Substitutions in a minibinder against a Lichtheimia SGNH esterase

The target is an SGNH hydrolase-type esterase domain-containing protein from Lichtheimia, and the sequence used may be just one domain of it. Its site is a largely hydrophobic strand, with an adjoining loop and helices on either side. The 91-residue binder pairs a strand with it and sets a helix on each flank.

Target sequence: MAAQLQLIIIAFGANDAALPNAQQHLPIERYKENLNTMISMIRSPDSPYYNPQLRIMLVTPPPVNESQWKQRCEDKGDPMNRTAENAKRFAHAVRTLGEERDVVVADFWTRLMERGGNNLSEFSTDGLHLNANGNQVMYELLVETIGVYFPEIHPDNLEMDIPNFRDLPRQDFESKLQFPLLKK

Starting binder: MDEALEEFIELLEGYPDFIINIVRRGPGDEEPPEIDPDDLVDPDDPDDPVIFVGAFPFNDNAWVLFIGLKPNTDELAALELVRKALEVANS

Computed backbone of the complex, before any changes:
Amino acid sequence: MAAQLQLIIIAFGANDAALPNAQQHLPIERYKENLNTMISMIRSPDSPYYNPQLRIMLVTPPPVNESQWKQRCEDKGDPMNRTAENAKRFAHAVRTLGEERDVVVADFWTRLMERGGNNLSEFSTDGLHLNANGNQVMYELLVETIGVYFPEIHPDNLEMDIPNFRDLPRQDFESKLQFPLLKK
Amino acid sequence: MDEALEEFIELLEGYPDFIINIVRRGPGDEEPPEIDPDDLVDPDDPDDPVIFVGAFPFNDNAWVLFIGLKPNTDELAALELVRKALEVANS
Repeated sequence: MAAQLQLIIIAFGANDAALPNAQQHLPIERYKENLNTMISMIRSPDSPYYNPQLRIMLVTPPPVNESQWKQRCEDKGDPMNRTAENAKRFAHAVRTLGEERDVVVADFWTRLMERGGNNLSEFSTDGLHLNANGNQVMYELLVETIGVYFPEIHPDNLEMDIPNFRDLPRQDFESKLQFPLLKK
Repeated sequence: MDEALEEFIELLEGYPDFIINIVRRGPGDEEPPEIDPDDLVDPDDPDDPVIFVGAFPFNDNAWVLFIGLKPNTDELAALELVRKALEVANS
């Protein structure tokens, strides 16, 4: 068997950072505890998923544009249920956890705040969900973070573990497998 | 890289919470890793998290496995998805 997991990137918390009046809300201490459990699944020798060679990256959840989100809530008949300050608190919790557990953090919150400043609407459709510009920033951050902390698996550097094979007919990599029940 | 970027941009629009696995290719592995959807999702459970699973090239030597999470995924389901993502990559 030659295929093996090199890196897991966990980007959770965008939905959890809602205020308590929202269904998605998760108290910040439980959010940190859940992420800590996920790290321990990989790093604790007592875990059936113990893999000390696996690289781990956490991603901070995005900032919220309150003006856009307020409009979205009004359009749906919902009370306002997110703040920029709470999104900031959740991003900080991820950074702190990364320091505590010695886990790499891709700080998307900060990156997007730096790019957007007071004009986050360039990067979001509704104040939380990213548009193509925001997704571009995420992609750039993830590849850059790999290059800084895991350069051996950066797409420019990653080599096969197994001896070369002869030239083979090129496979069509434009097709991909998708699970039918997950595509709508 | 440009193809992977385009796939990534499109997938993220629907899934602000996600898991990504980078999986090294073996010699002769010309297809992405197979994932049995029944291992990840119960389509008959209305409370099951709806996820998207896709696989595409990272480079000539590795695949990206992308798993997008439903916005209302509860905390236990999120932990279970991480567990399943680790099992799929080890199979």

All structures and changes in binding described here are predictions, not measurements. Each mutant is built on and compared with the reference, meaning the best design so far. Substitutions always refer to the binder.

1. The mutant is D17F/I35E/R83W/A89Y. Binder D17 hydrogen-bonds to the target's G13–N15 loop, R83 meets target M41 and Y49, A89 touches target L5, and I35 has no lasting partner. With these substitutions, the binder is predicted to grip the target far worse. No reliable complex emerges. Phenylalanine cannot make aspartate's hydrogen bonds, but the added bulk elsewhere could also be responsible.

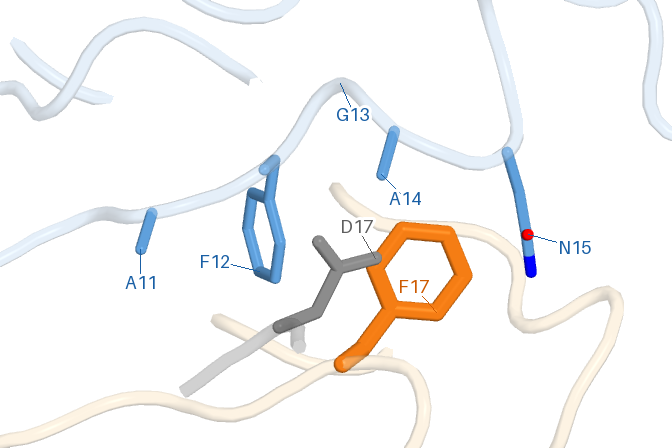
D17F beside target A11–N15, with the old side chain gray, the new one orange and target residues blue. Dashes in these pictures mark polar contacts in a single prediction; some don't hold up in repeat predictions, and the text doesn't count them.

2. In L5R/V53T, the old L5 lies against target Q136 and Y139, while V53 grazes the target's tail. The pair renders the binder more potent in predicted binding and is carried forward. The binder settles differently, with R5 on Y139 and T53 free of the target. Arginine may suit this spot because it can lie along an aromatic ring while keeping its charge in water, though neither substitution is tested alone.

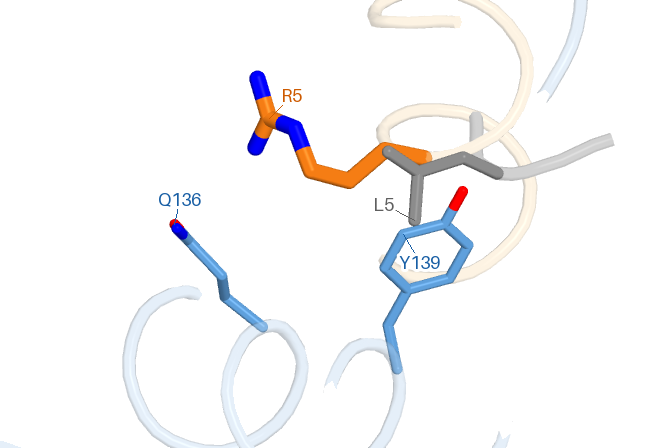
L5R with target Q136 and Y139.

3. M1L/R5Q/G14S/I22M alters two binder residues at target Y139 (M1, faintly, and R5), G14 near target H129, and I22, which pairs with target Q6 and L7. If you make these substitutions, predicted binding goes down. Q5 keeps Y139 and hydrogen-bonds to Q136, M22 preserves the pairing, and L1 and S14 make no stable contact. These small differences do not explain the decline.

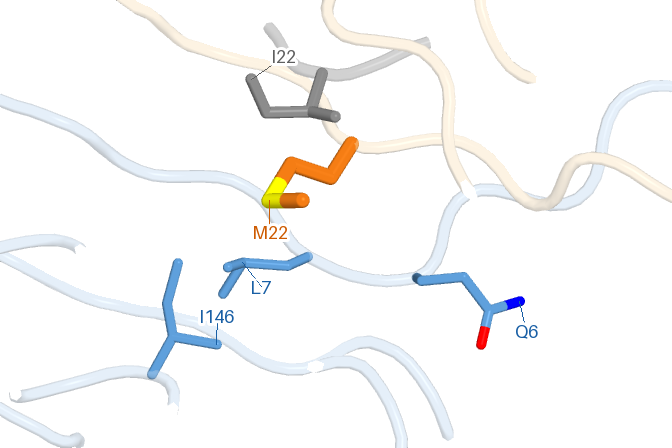
I22M with target Q6, L7 and I146.

4. R5L/E75G replaces R5, on target Y139, and E75, which forms a salt bridge with target R30 and a hydrogen bond with N34. Here the substitutions sharply lower computed binding. The restored leucine still reaches Y139, but G75 only skims the target. Glycine offers no side chain and tends to destabilize helices, so it is a plausible cause, alongside the loss of arginine.

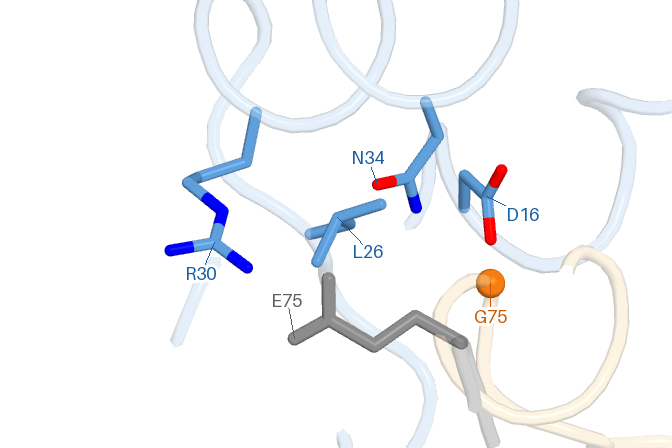
E75G with target D16, L26, R30 and N34.

5. In R5Y/I19P/N59Y/L86R, the original residues touch, respectively, target Y139; I8 and F12; the backbone of P155 and L158; and I42 and Y49. Predicted recognition of the target is far poorer in this mutant than in the reference. The complex cannot be modelled with confidence. Proline fits strands badly, and arginine brings charge to a hydrophobic contact, so either might disrupt the interface.

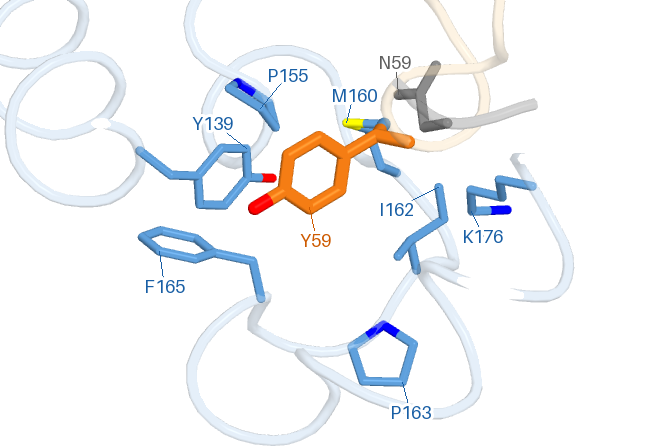
N59Y with nearby target residues, including Y139, P155 and M160.

6. R5G/N59D removes the side chain on target Y139 and changes the asparagine bonded to the backbone of target P155 and L158. With this pair, the binder is expected to grip worse. G5 loses its hold, and D59 only brushes its former partners. Unlike asparagine, aspartate cannot donate a hydrogen bond to a backbone carbonyl, which may contribute.

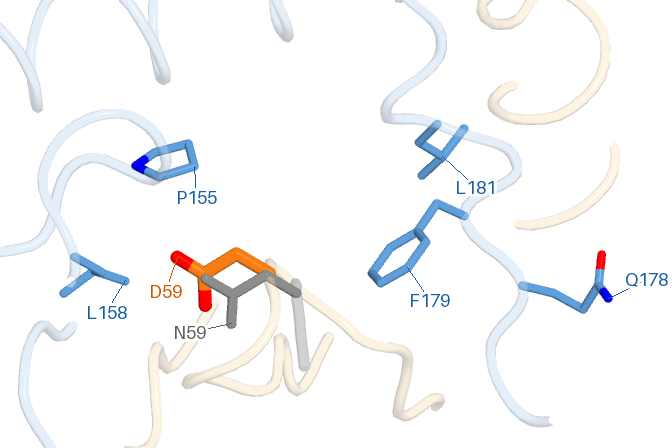
N59D with target P155, L158 and nearby tail residues.

7. F18L/R24L/L86S/E87K reaches both ends of the binder's pairing strand: F18 meets target A11 and M138, and R24 meets Q4, Q6 and E159. Binder L86 contacts target I42 and Y49, and E87 hydrogen-bonds to Y49. The set renders the binder far less potent in predicted binding. No dependable arrangement is found, perhaps because several supports are weakened together.

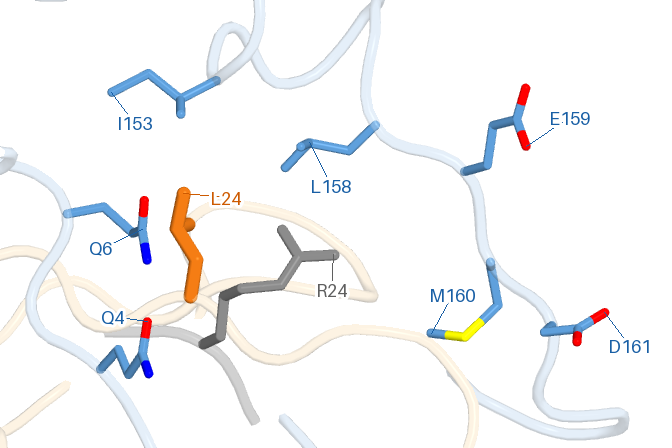
R24L with target Q4, Q6 and L158–D161.

8. E75K/R83L reverses the charge facing target R30 and replaces the arginine against target M41 and Y49. If you make both substitutions, predicted binding goes up, and this mutant becomes the reference. In the repositioned complex, K75 lies against target F12 and forms a salt bridge with D16, while L83 contacts M41, I42 and Y49. Leucine plausibly suits that hydrophobic patch better than arginine, although the two substitutions share the credit.

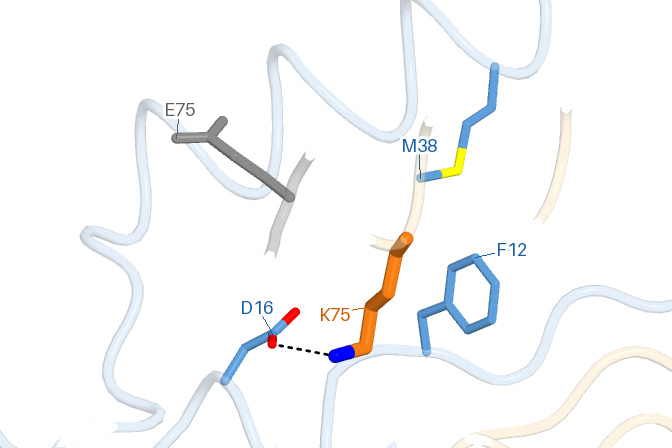
E75K with target F12, D16 and M38, the old binder overlaid on the new pose.

9. In P71E/L79F, the old P71 rests on target N15, and L79 sits among target I10, M38 and M41. Here the pair keeps computed binding about steady, so the reference stays. E71 gains a hydrogen bond to target Q24, and F79 also reaches I8, F12 and I42. Binder R24, however, loses its salt bridge to target D161, so gains and losses may cancel.

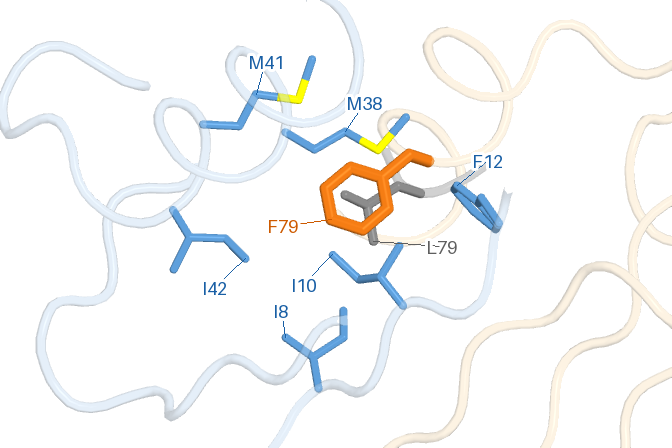
L79F with target I8, I10, F12, M38, M41 and I42.

10. P57R/L79F combines the same substitution at target I10, M38 and M41 with one at a proline that has no regular partner. Predicted recognition by this mutant roughly equals that of the reference. R57 stays clear of the target, F79 adds I8 and I42, and binder R24 again loses its salt bridge. The pocket seems to accept a ring without rewarding it.

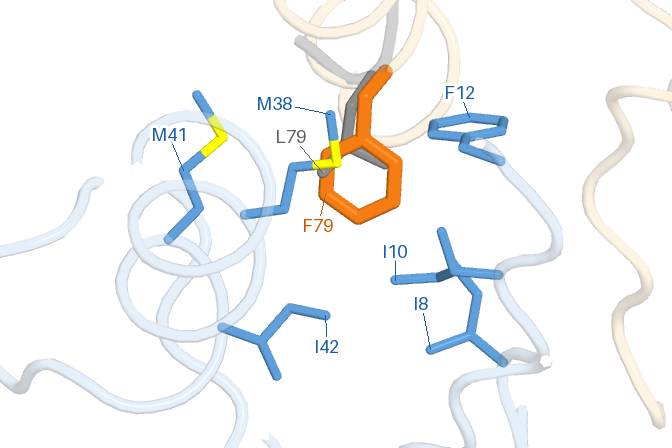
L79F in the P57R mutant, with target I8, I10, F12, M38, M41 and I42.

11. In M1S/A62F/P71E/N90L, binder M1 starts against target P155, A62 just reaches L158, P71 lies on N15, and N90 makes no consistent contact. With these four, the binder is predicted to grip better, and all are carried forward. As the binder readjusts, F62 meets target Q6 and I153, and L90 meets target L5, while S1 and E71 touch only lightly. The new hydrophobic contacts are a likely, though unisolated, source of the gain.

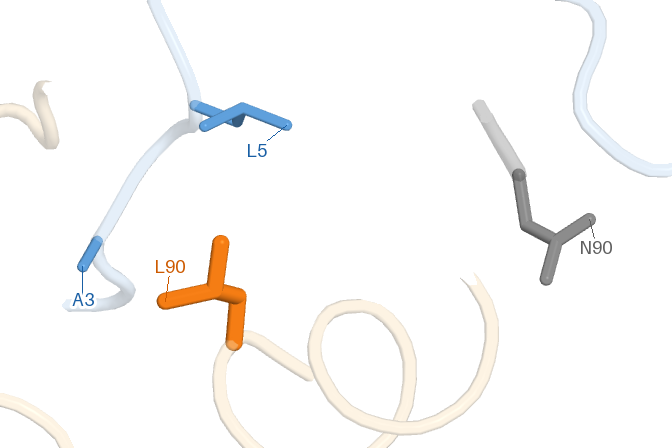
N90L with target A3 and L5, the old binder overlaid on the new pose.

12. R5G/N59S/F62Y/K75D changes R5 on target Q136 and Y139, N59 near I153 and H154, F62 on Q6 and I153, and K75 on F12 and D16. The set leaves the binder about as potent in predicted binding and is not kept. G5 nearly loses contact, S59 meets P155, and Y62 retains both partners. D75 touches F12 and M38 but puts negative charge near D16. Neither R5 nor the K75 salt bridge appears indispensable in this setting.

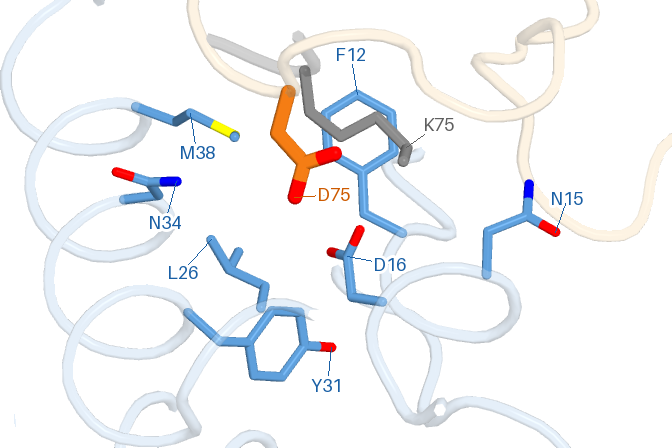
K75D with nearby target residues, including F12, D16 and M38.

13. L12I/L86F reshapes two binder leucines, L12 against target N135 and M138, and L86 against target L5. If you make these substitutions, expected binding goes down. The binder moves, yet both new residues keep the same partners, so the contacts give no explanation. Isoleucine's weaker preference for helices or phenylalanine's bulk could matter.

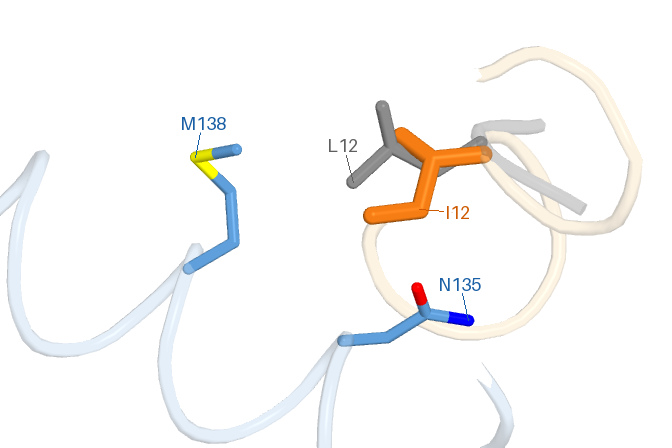
L12I with target N135 and M138.

14. N59K/L90V replaces N59, lightly touching target I153 and H154, and L90, against target L5. Here the pair greatly lowers predicted binding. K59 moves to target L158, and V90 meets A3 instead of L5. Binder F62 also loses I153, and R24 its hydrogen bond to Q6. A shorter residue at 90 and a longer, charged one at 59 may together unseat this end of the interface.

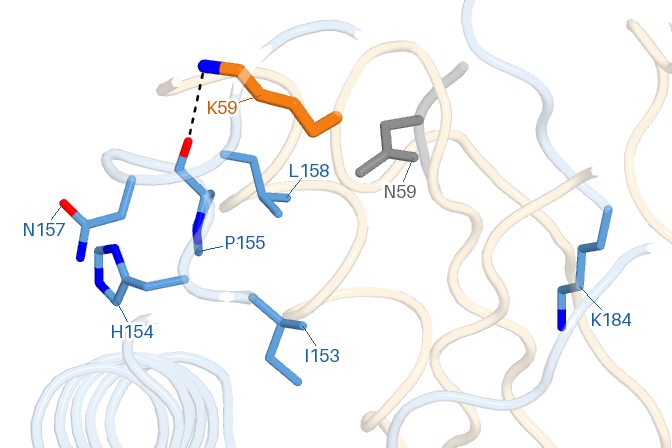
N59K with target I153–P155, N157 and L158.

15. In F8S/D17N/E80R/E87K, the old F8 lies among target M138, Y139 and L142, and D17 hydrogen-bonds along target G13–N15. E80 touches target M41 and bonds to Y49, while E87 is unengaged. Predicted recognition by this mutant is poorer than by the reference. S8 keeps only Y139, N17 loses backbone bonds to A14 and N15, and R80 loses the bond to Y49. These losses probably outweigh new bonds such as that from K87 to the backbone of target P48.

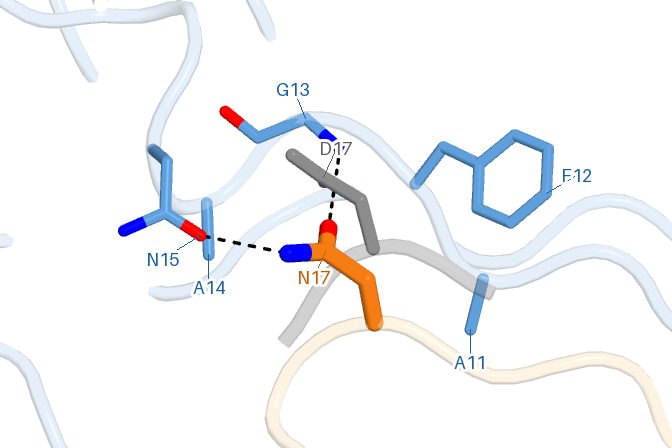
D17N with target A11–N15.

16. N21A/F66I trims N21, which lies against target L5, and replaces F66, which has no persistent target contact. With this pair, the binder is predicted to grip better, making it the reference. A21 lightly touches target L5 and L7, I66 remains outside the interface, and binder F58 gains target I146. Removing a polar group from hydrophobic surroundings may help, as might repacking within the binder, but the contacts do not settle it.

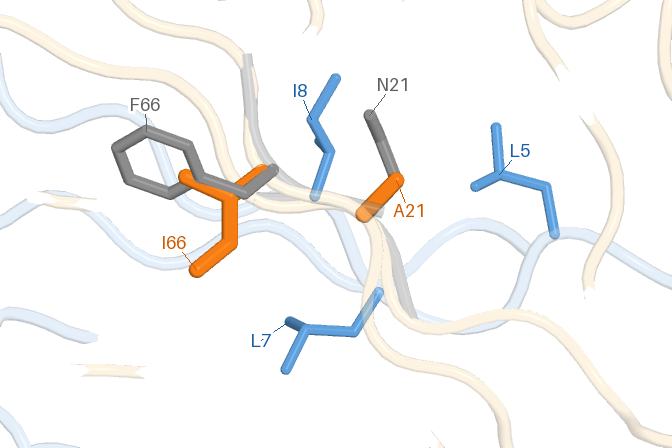
N21A/F66I with target L5, L7 and I8.

17. R25K/L79F changes R25, which has no stable partner, and L79, among target I10, M38 and M41. The pair renders the binder neither more nor less potent in predicted binding and is not kept. K25 stays unengaged, and F79 once more adds I8 and I42. In three different mutants, then, the larger ring makes more contacts without a clear computed benefit.

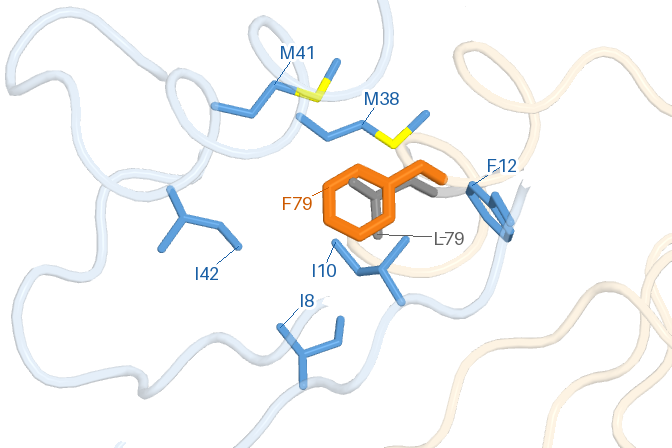
L79F in the R25K mutant, with target I8, I10, F12, M38, M41 and I42.

The best design overall is mutant 16, carrying M1S/L5R/N21A/V53T/A62F/F66I/P71E/E75K/R83L/N90L. Its interface is modelled with confidence, and its predicted binding is far better than that of the start.

Final binder: SDEAREEFIELLEGYPDFIIAIVRRGPGDEEPPEIDPDDLVDPDDPDDPVIFTGAFPFNDNFWVLIIGLKENTDKLAALELVLKALEVALS

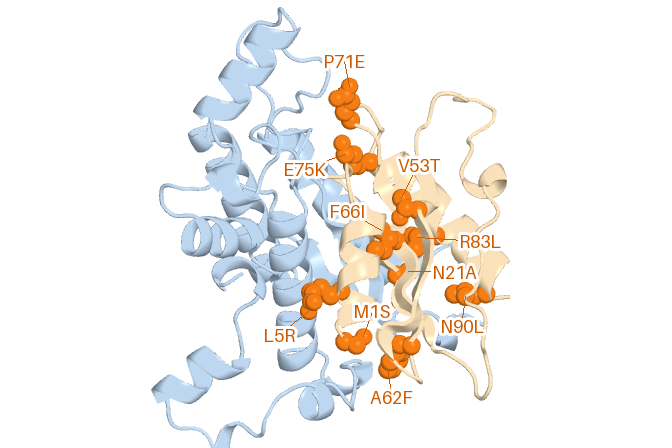
The final complex, with the target pale blue, the binder pale orange and side chains that differ from the start as orange spheres.

The predictions favor a binder whose residues 18–24 pair, backbone to backbone, with target Q4–A11, and whose D17 hydrogen-bonds to the target's G13–N15 loop. On one flank they favor hydrophobic binder residues: F8 against target M138, Y139 and L142, L12 against N135, F58 against V143 and I146, and F62 against I153. On the other they favor leucines, at 79 and 83 around target M41 and at 86 and 90 on target L5, with small A21 near that same residue. Phenylalanine is tolerated at 79. Binder R5 and K75 arrive in improved mutants but seem replaceable.

The predictions argue against proline in the pairing strand, glycine at 75, replacing D17, shrinking F8 or L90, and charged residues at 59 or 86. Because every mutant combines substitutions, these warnings are inferences about the individual positions.